The target was a DUF4219 domain-containing protein from almond (Prunus dulcis), possibly just one domain of it. Its binding site combined helical surfaces with flexible-looking loops, and the binder was an antibody Fv.

Target sequence: MASEPGTAELRTPVFNGENYEFWSIRMKTILKSHGLWDLVENGFDVSDPKPGKEEEEGSKVAEVEKSTMAEILMKDARALGLIQSAVSDQIFPKILNEETSKGAWDILKQEFRGDK

Starting binder: VH: QVQLQQSGDDLVKPGASVKLSCKASGYNFANDAFDWIKQRPGQGLEWIGRILYLLGKTYYNEIFKGKATLTVDISSSTAYIQLSSLSSEDSAVYFCARGRLGRPYFEYWGQGTSVTVSS VL: DIQMTQSPASLSASVGETVTITCRTSGDIKNYLAWYQQKQGKSPQLLVYNANNLADGVPSRFSGSGSVTQYTLKISSLQPEDFGNYYCQHYYDETLTFGGGTKVEIK

Here is the predicted structure of the unmutated complex.
């Protein structure tokens, strides 16, 4: 395993409660570089509780749905982890109960956009 | 809530290709899908295929493999269908519709794009 | 692939009548079936999903029923705006299939 000269891992900026606009632009860029920003911005919908929960059956559609949904959930967990790593221990409690990347992102936006 | 705006009608020559677009506005979940449906004049509905918005995975009706190619541009919320090697059998209205994982019925439909293949 | 047969291909009815349209399938589709209405020159619109759930904004005179391999759309007290084409669609397997359609005409 060898790194080429001039290549570096993107460093996740850490939000400490100041300069939200600056942090959010950098963080959005990082999420885009991982192909995750559209998931964070738009979120995803779980199966409609009534139709999708009425009968769980062995249809081919249901099986394809499970594996595809698992892939989306794995991507969301990765995006959420990046956001959590990008906040200080002082900020983390504000998002600790959020189970989706969109949920965590929106809380920070709602609380800090336009600060100062 | 969701609105699907399709590109304008096309008049094309046999053997050519055409690319039709479907722009979604409003709310777009990452697990939404775009489906394309063909309707020849005076005839019924025929499912062409589906593309998943975020993952880009495609599913085709077997009879349209080689004829239709589905793509999506996430940044513009736009789905595309390219139809190749056009013949008179391809003259039809093409609809886009929105499906979703677990709910592959079509709640939202575009207005349709008429493609006319003439010599 | 599961085959679908929609009947009748056309019917004539007067305002106020009750009509039924049937879809039969070659195998059990476990209620993964929708019904659509399409008026002349317009896009299809969803009426019923999962065999018997009425879509938002659809008048209660429309109802879906059936199970396994036979499904029915019922239109009670037909109104002038109900004339047009109707399609069933299953989504049980990877290929989404529409029925052949039923044209409902004014008598």
């Amino acid at each position: 395993m060898a790194s080429e000269p001039g290549t570096a891992e993107l460093r996740t900026p850490v939000f400490n409660g100041e300069n939200y606009e600056f942090w959010s632009i950098r963080m959005k860029t990082i999420l885009k570089s991982h192909g995750l920003w559209d998931l964070v911005e738009n979120g995803f919908d779980v199966s409609d509780p009534k139709p999708g929960k009425e009968e769980e059956e062995g249809s081919k559609v249901a099986e394809v749905e499970k594996s595809t949904m698992a892939e989306i959930l794995m991507k969301d967990a990765r995006a959420l982890g990046l956001i959590q790593s990008a906040v200080s221990d002082q900020i983390f409690p504000k998002i600790l109960n959020e189970e989706t990347s969109k949920g965590a992102w929106d809380i920070l936006k709602q609380e800090f956009r336009g600060d100062k | 809530q969701v609105q699907l705006q399709q590109s304008g009608d096309d008049l094309v020559k046999p053997g050519a290709s055409v690319k039709l677009s479907c722009k979604a506005s409003g709310y777009n979940f990452a697990n939404d899908a775009f489906d394309w449906i063909k309707q020849r004049p005076g005839q019924g509905l025929e499912w062409i295929g589906r593309i998943l918005y975020l993952l880009g995975k495609t599913y085709y009706n077997e009879i349209f493999k080689g004829k239709a190619t589905l793509t999506v541009d996430i940044s513009s919320s736009t789905a595309y269908i390219q139809l190749s090697s056009l013949s008179s059998e391809d003259s039809a209205v093409y609809f886009c519709a929105r499906g979703r994982l677990g709910r592959p019925y079509f709640e939202y439909w575009g207005q349709g794009t008429s493609v006319t293949v003439s010599s | 692939d599961i085959q679908m047969t929609q009947s009748p291909a056309s019917l004539s009815a007067s305002v106020g009548e009750t009509v039924t349209i049937t879809c039969r399938t070659s195998g059990d589709i476990k209620n993964y079936l929708a019904w659509y209405q399409q008026k002349q020159g317009k896009s299809p619109q969803l009426l019923v999903y999962n065999a018997n759930n009425l879509a938002d904004g659809v008048p209660s005179r429309f109802s879906g029923s059936g199970s396994v391999t036979q499904y029915t759309l019922k239109i009670s007290s037909l109104q002038p705006e109900d004339f047009g084409n109707y399609y069933c669609q299953h989504y049980y397997d990877e290929t989404l299939t529409f029925g052949g359609g039923t044209k409902v005409e004014i008598k």

The site's helical part included D38, L39 and residues from V61 to K75, while loops contributed G43, F44, D45 and P51. Binder residues are marked HC (heavy chain) or LC (light chain), and unmarked residues are the target's. Numbering runs sequentially along each chain.

Nothing was measured in a lab: every structure and outcome was computed. Each candidate was compared with the parent sequence, the best design up to that point.

## HC Y105L

HC Y105, in CDR-H3, had no steady contact with the target. With leucine there, predicted affinity fell sharply, and no reliable pose emerged. Contacts don't explain this, though the tyrosine may have supported the loop's shape.

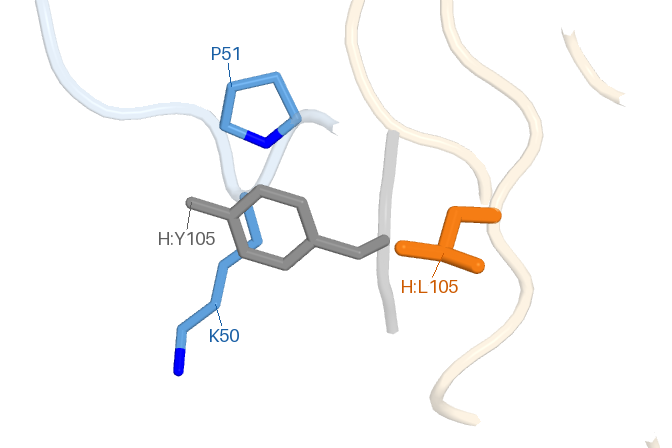
HC Y105L with target K50 and P51, showing the old side chain in gray, the new in orange and the target in blue. Here and below, any dashes link polar atoms that lie close in one sampled model; a bond that most other predictions lack is treated as absent in the text.

## HC A30R and Y53G

HC A30 rested against L39 and shared a backbone hydrogen bond with G43, while HC Y53 grazed N42. Predicted binding deteriorated versus the parent sequence, and the pose became uncertain. Arginine may have crowded alanine's spot, or glycine may have loosened CDR-H2.

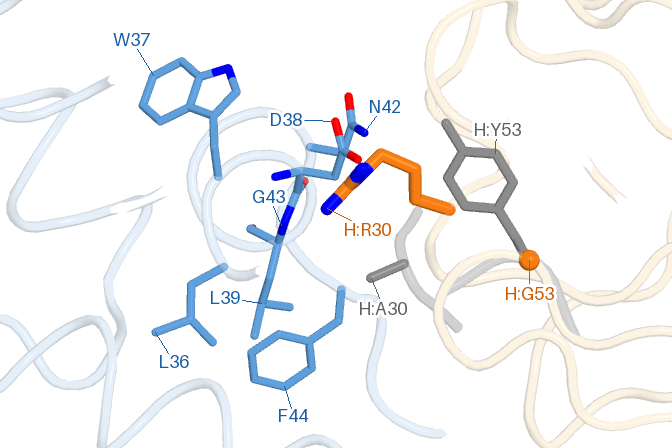
HC A30R and Y53G, laid onto the earlier pose, with target D38, L39, N42 and G43.

## HC L101A, P104L and Y105V

HC L101 lay against E65, T68 and M69, HC P104 brushed V61, and HC Y105 made no lasting contact. The outcome was a large predicted loss of binding, with no dependable pose. Shrinking the leucine plausibly removed packing, although losing the proline or tyrosine could also have reshaped CDR-H3.

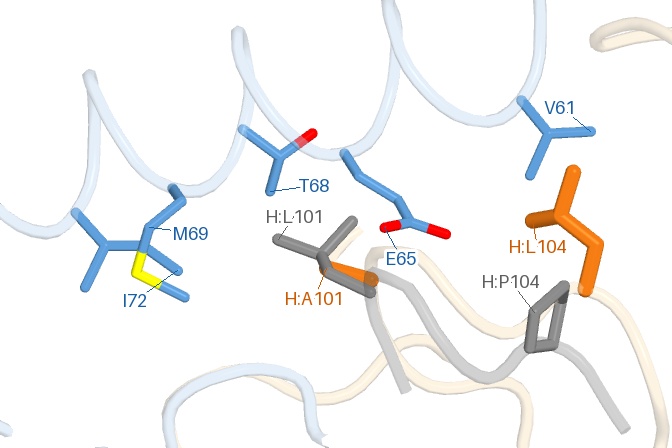
HC L101A and P104L with target V61, E65, T68 and M69.

## HC R100K and L101R, LC N50I

HC R100 formed a salt bridge with D45, HC L101 sat on the helix around T68, and LC N50 had no regular partner. This candidate showed a steep loss in predicted affinity and could not be placed confidently. One possible cause was putting a charge where leucine had covered M69.

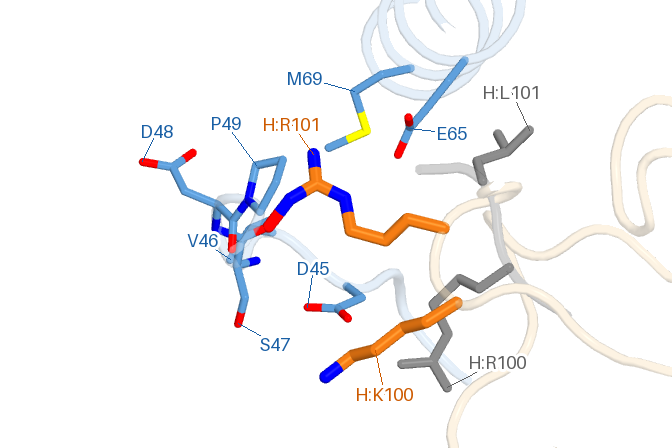
HC L101R and R100K with target D45, D48, E65 and M69.

## HC L54F, Y59N and P104A, LC N53E

HC L54 touched L39, HC Y59 touched V64, and HC P104 skimmed V61. LC N53 had no steady contact. These swaps lowered predicted affinity greatly and left the pose unresolved. Lost tyrosine packing or a floppier CDR-H3 might have been responsible.

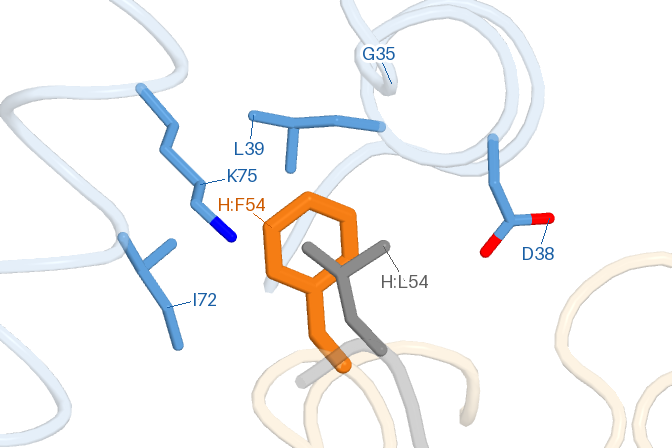
HC L54F with target D38, L39, I72 and K75.

## HC Y27L, F29K and Y53K

HC F29 leaned on F44 and D45, while both tyrosines only grazed N42. Predicted binding improved, and this candidate became the parent sequence.

HC K53 formed a salt bridge with D38, HC K29 kept the old packing, and HC L27 made no steady contact. Adding positive charge beside an acidic patch probably helped, though no swap was tested alone.

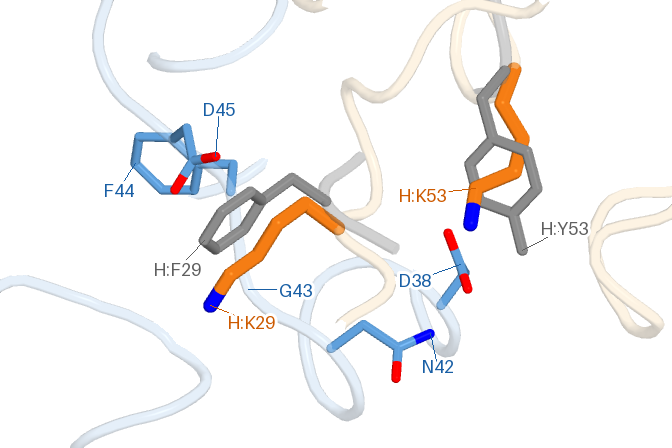
HC F29K and Y53K with target D38, F44 and D45.

## HC K53Y, L55S and K57D, LC Y32A

HC K53 paired with D38 and HC K57 with E71. HC L55 lay against T68, E71 and K75, and LC Y32 against P51. The result was a large drop in predicted binding, with no trustworthy pose. Removing salt bridges while shrinking packing side chains likely cost too much at once.

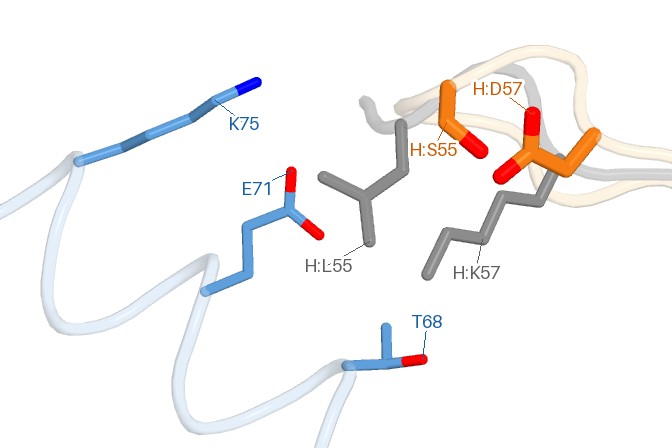
HC L55S and K57D with target T68, E71 and K75.

## HC N31Y and R103K

HC N31 touched F44, D45 and I72 and hydrogen-bonded to D45's backbone. HC R103 bonded to D48's backbone and paired with E65. The candidate lost much of its predicted affinity and had no convincing pose. Tyrosine may have been too bulky, and lysine, despite keeping the charge, offers fewer hydrogen bonds than arginine.

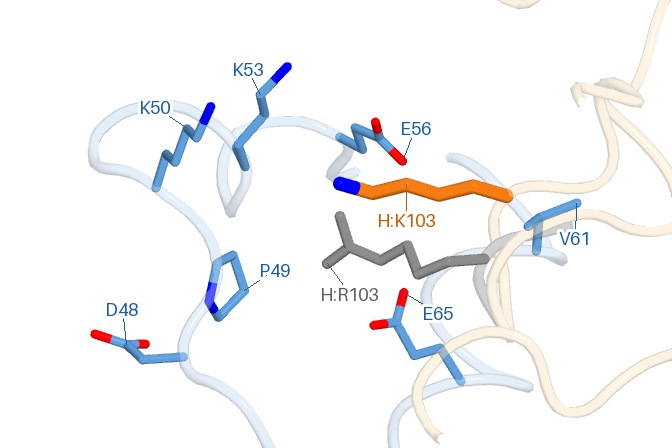
HC R103K with target D48, V61 and E65.

## HC N28F and L54F, LC N31D and Y92D

HC N28 brushed N42, and HC L54 contacted L39, I72 and K75. LC N31 grazed P51, and LC Y92 rested on S59. With these swaps, predicted affinity rose, and all were carried forward.

HC F54 spanned D38, L39 and K75, LC D31 settled against P51, and LC D92 met V61, while HC F28 still only brushed N42. HC K29 also gained a salt bridge with D45. The credit could not be divided, but phenylalanine at HC 54 was evidently acceptable despite the earlier loss that included it.

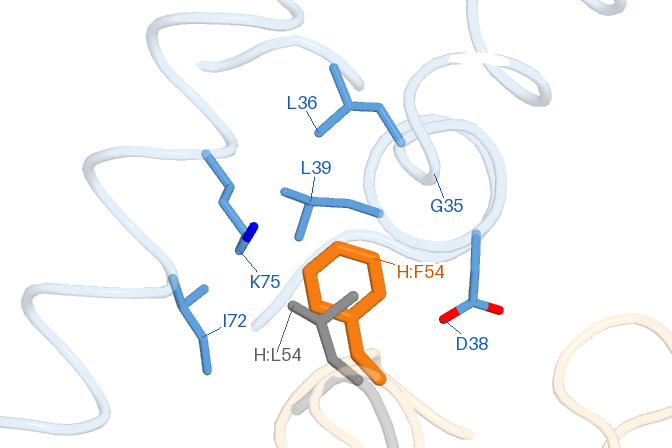
HC L54F with target D38, L39, I72 and K75.

## HC L27Y and K29F, LC D31N and E94V

HC L27 skimmed N42, and HC K29 lay along G43 to D45, pairing with the aspartate. LC D31 touched P51, and LC E94 touched V64. Predicted binding held steady, so the parent sequence stayed.

HC F29 and LC V94 preserved the packing, while HC Y27 and LC N31 had no steady contact. This suggested that covering the loop mattered more than charge at HC 29.

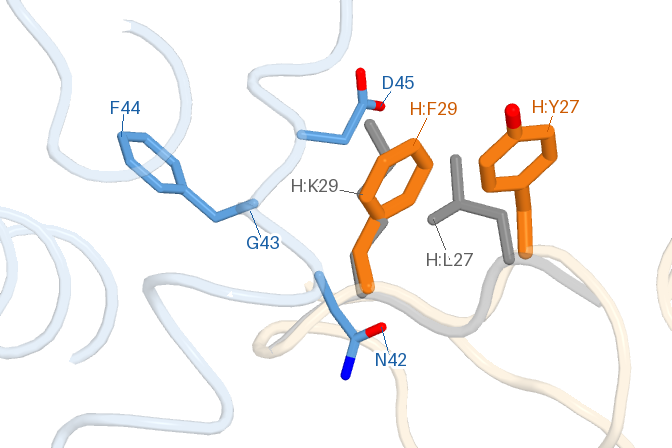
HC K29F and L27Y with target N42, G43, F44 and D45.

## HC N31S, K57E and G102R

HC N31 contacted F44 and D45's backbone, HC K57 paired with E71, and HC G102 lightly touched S47, K50 and E65. The outcome was no real change in predicted binding, and the swaps were not kept.

HC S31 retained asparagine's contacts. HC E57 put a like charge beside E71, while HC R102 formed salt bridges with E55 and E65, so a penalty and a gain may have cancelled.

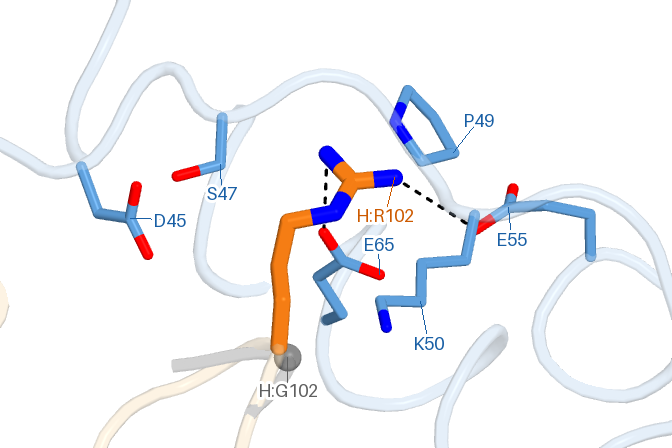
HC G102R with target K50, E55 and E65.

## HC F28N and K53Y, LC D31N and Y32V

HC F28 grazed N42, and HC K53 paired with D38. LC D31 and LC Y32 both touched P51, the tyrosine also reaching K50. This candidate showed a loss in predicted affinity.

HC N28 gained a backbone hydrogen bond to N42, but the D38 salt bridge vanished, as did HC K29's with D45. Of the light-chain pair, only LC V32 still met P51. Since LC D31N had been tolerated before, the lost bridges and smaller LC V32 were likelier causes.

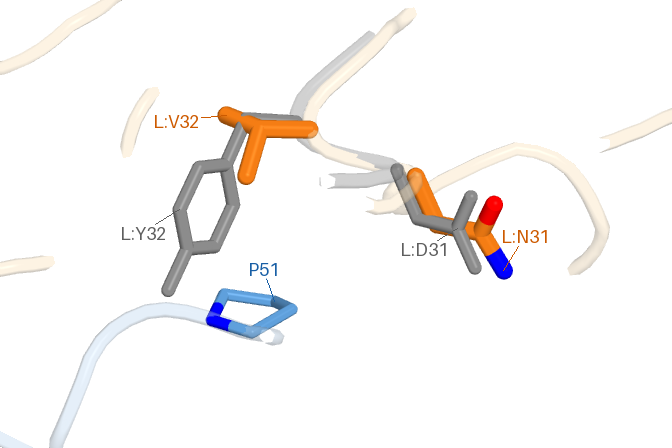
LC Y32V and D31N with target P51, the old binder laid onto the new pose.

## HC L27N, L55A and L101I, LC D93Y

HC L27 brushed N42, HC L55 covered E71, I72 and K75, and HC L101 covered E65, T68 and M69. LC D93 sat near the like-charged E65. These swaps lowered predicted affinity.

HC A55 and HC N27 had no steady contact, and HC I101 traded M69 for V64. LC Y93 removed the repulsion and met K60, but weaker helix packing probably outweighed that.

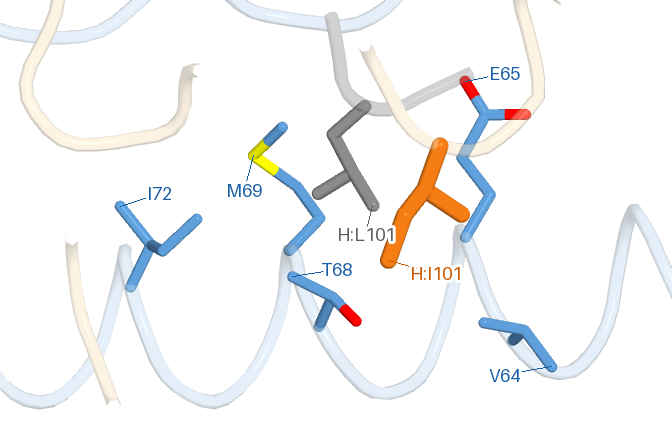
HC L101I with target V64, E65, T68 and M69.

## HC G102L

HC G102, lacking a side chain, only skimmed S47, K50 and E65. Predicted binding improved over the parent sequence, and the swap was kept.

HC L102 lay against V61, V64 and E65. As the only change, it earned the credit, most likely by covering nonpolar helix surface that glycine could not reach.

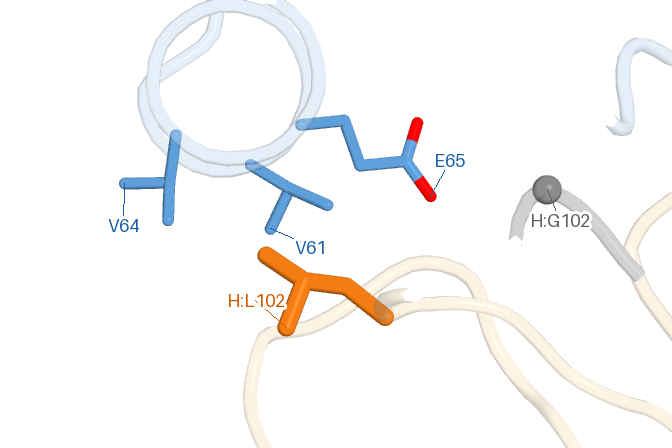
HC G102L with target V61, V64 and E65, the old binder laid onto the new pose.

## HC K57R, LC D31L

HC K57 paired with E71, and LC D31 by now formed a salt bridge with the target's K53. The outcome was a predicted gain in binding, and both swaps were kept.

HC R57 held on to E71 and added a hydrogen bond to T68, while LC L31 gave up the bridge and settled on P51. Arginine's extra bonding, leucine's nonpolar fit to proline, or both could have helped.

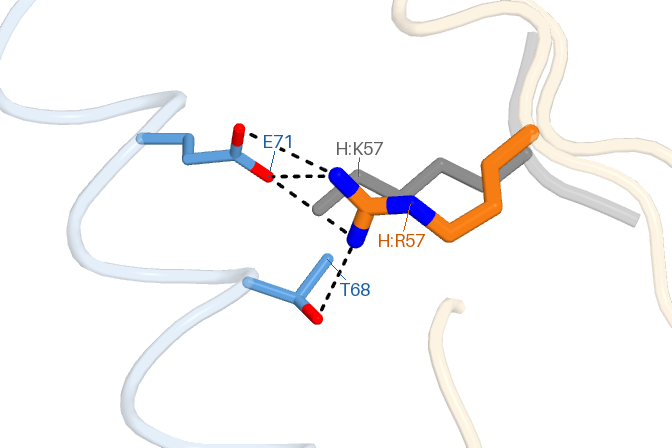
HC K57R with target T68 and E71.

## What the predictions favored

That last candidate was the best overall, with a confidently modelled interface and far better predicted binding than the start. It carried HC Y27L, N28F, F29K, Y53K, L54F, K57R and G102L, plus LC N31L and Y92D.

Final binder: VH: QVQLQQSGDDLVKPGASVKLSCKASGLFKANDAFDWIKQRPGQGLEWIGRILKFLGRTYYNEIFKGKATLTVDISSSTAYIQLSSLSSEDSAVYFCARGRLLRPYFEYWGQGTSVTVSS VL: DIQMTQSPASLSASVGETVTITCRTSGDIKLYLAWYQQKQGKSPQLLVYNANNLADGVPSRFSGSGSVTQYTLKISSLQPEDFGNYYCQHYDDETLTFGGGTKVEIK

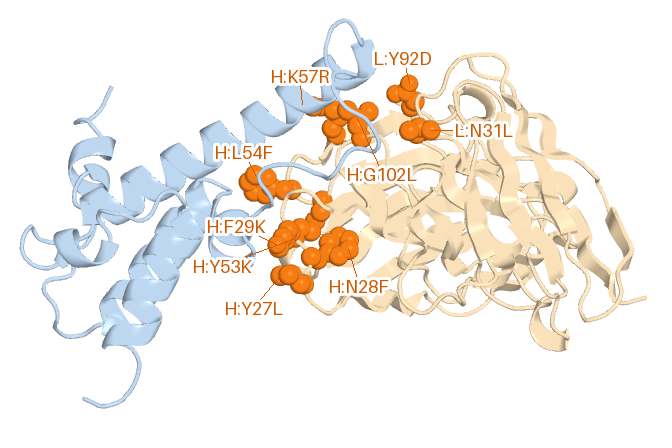
The final complex, with the target pale blue, the binder pale orange and side chains changed from the start as orange spheres.

The predictions favored nonpolar side chains on the target's helices: leucines at HC 55, 101 and 102 along V64 to K75, and phenylalanine at HC 54 against L39. Around them, positive residues met the target's acids, with HC K53 at D38, HC R57 at E71, HC R100 at D45 and D48, and HC R103 at E65. The G43 to D45 loop suited a long or aromatic side chain at HC 29 and small ones at HC 30 and 31, while leucine and tyrosine at LC 31 and 32 covered P51.

The predictions argued against shrinking HC L55, adding bulk at HC 30 or 31, giving up the D38 salt bridge, or replacing HC R100, L101, R103 or P104, though these lessons came from grouped swaps. The most direct warning was against swapping HC Y105 for leucine, which alone cost much predicted affinity even though the tyrosine had no steady hold on the target.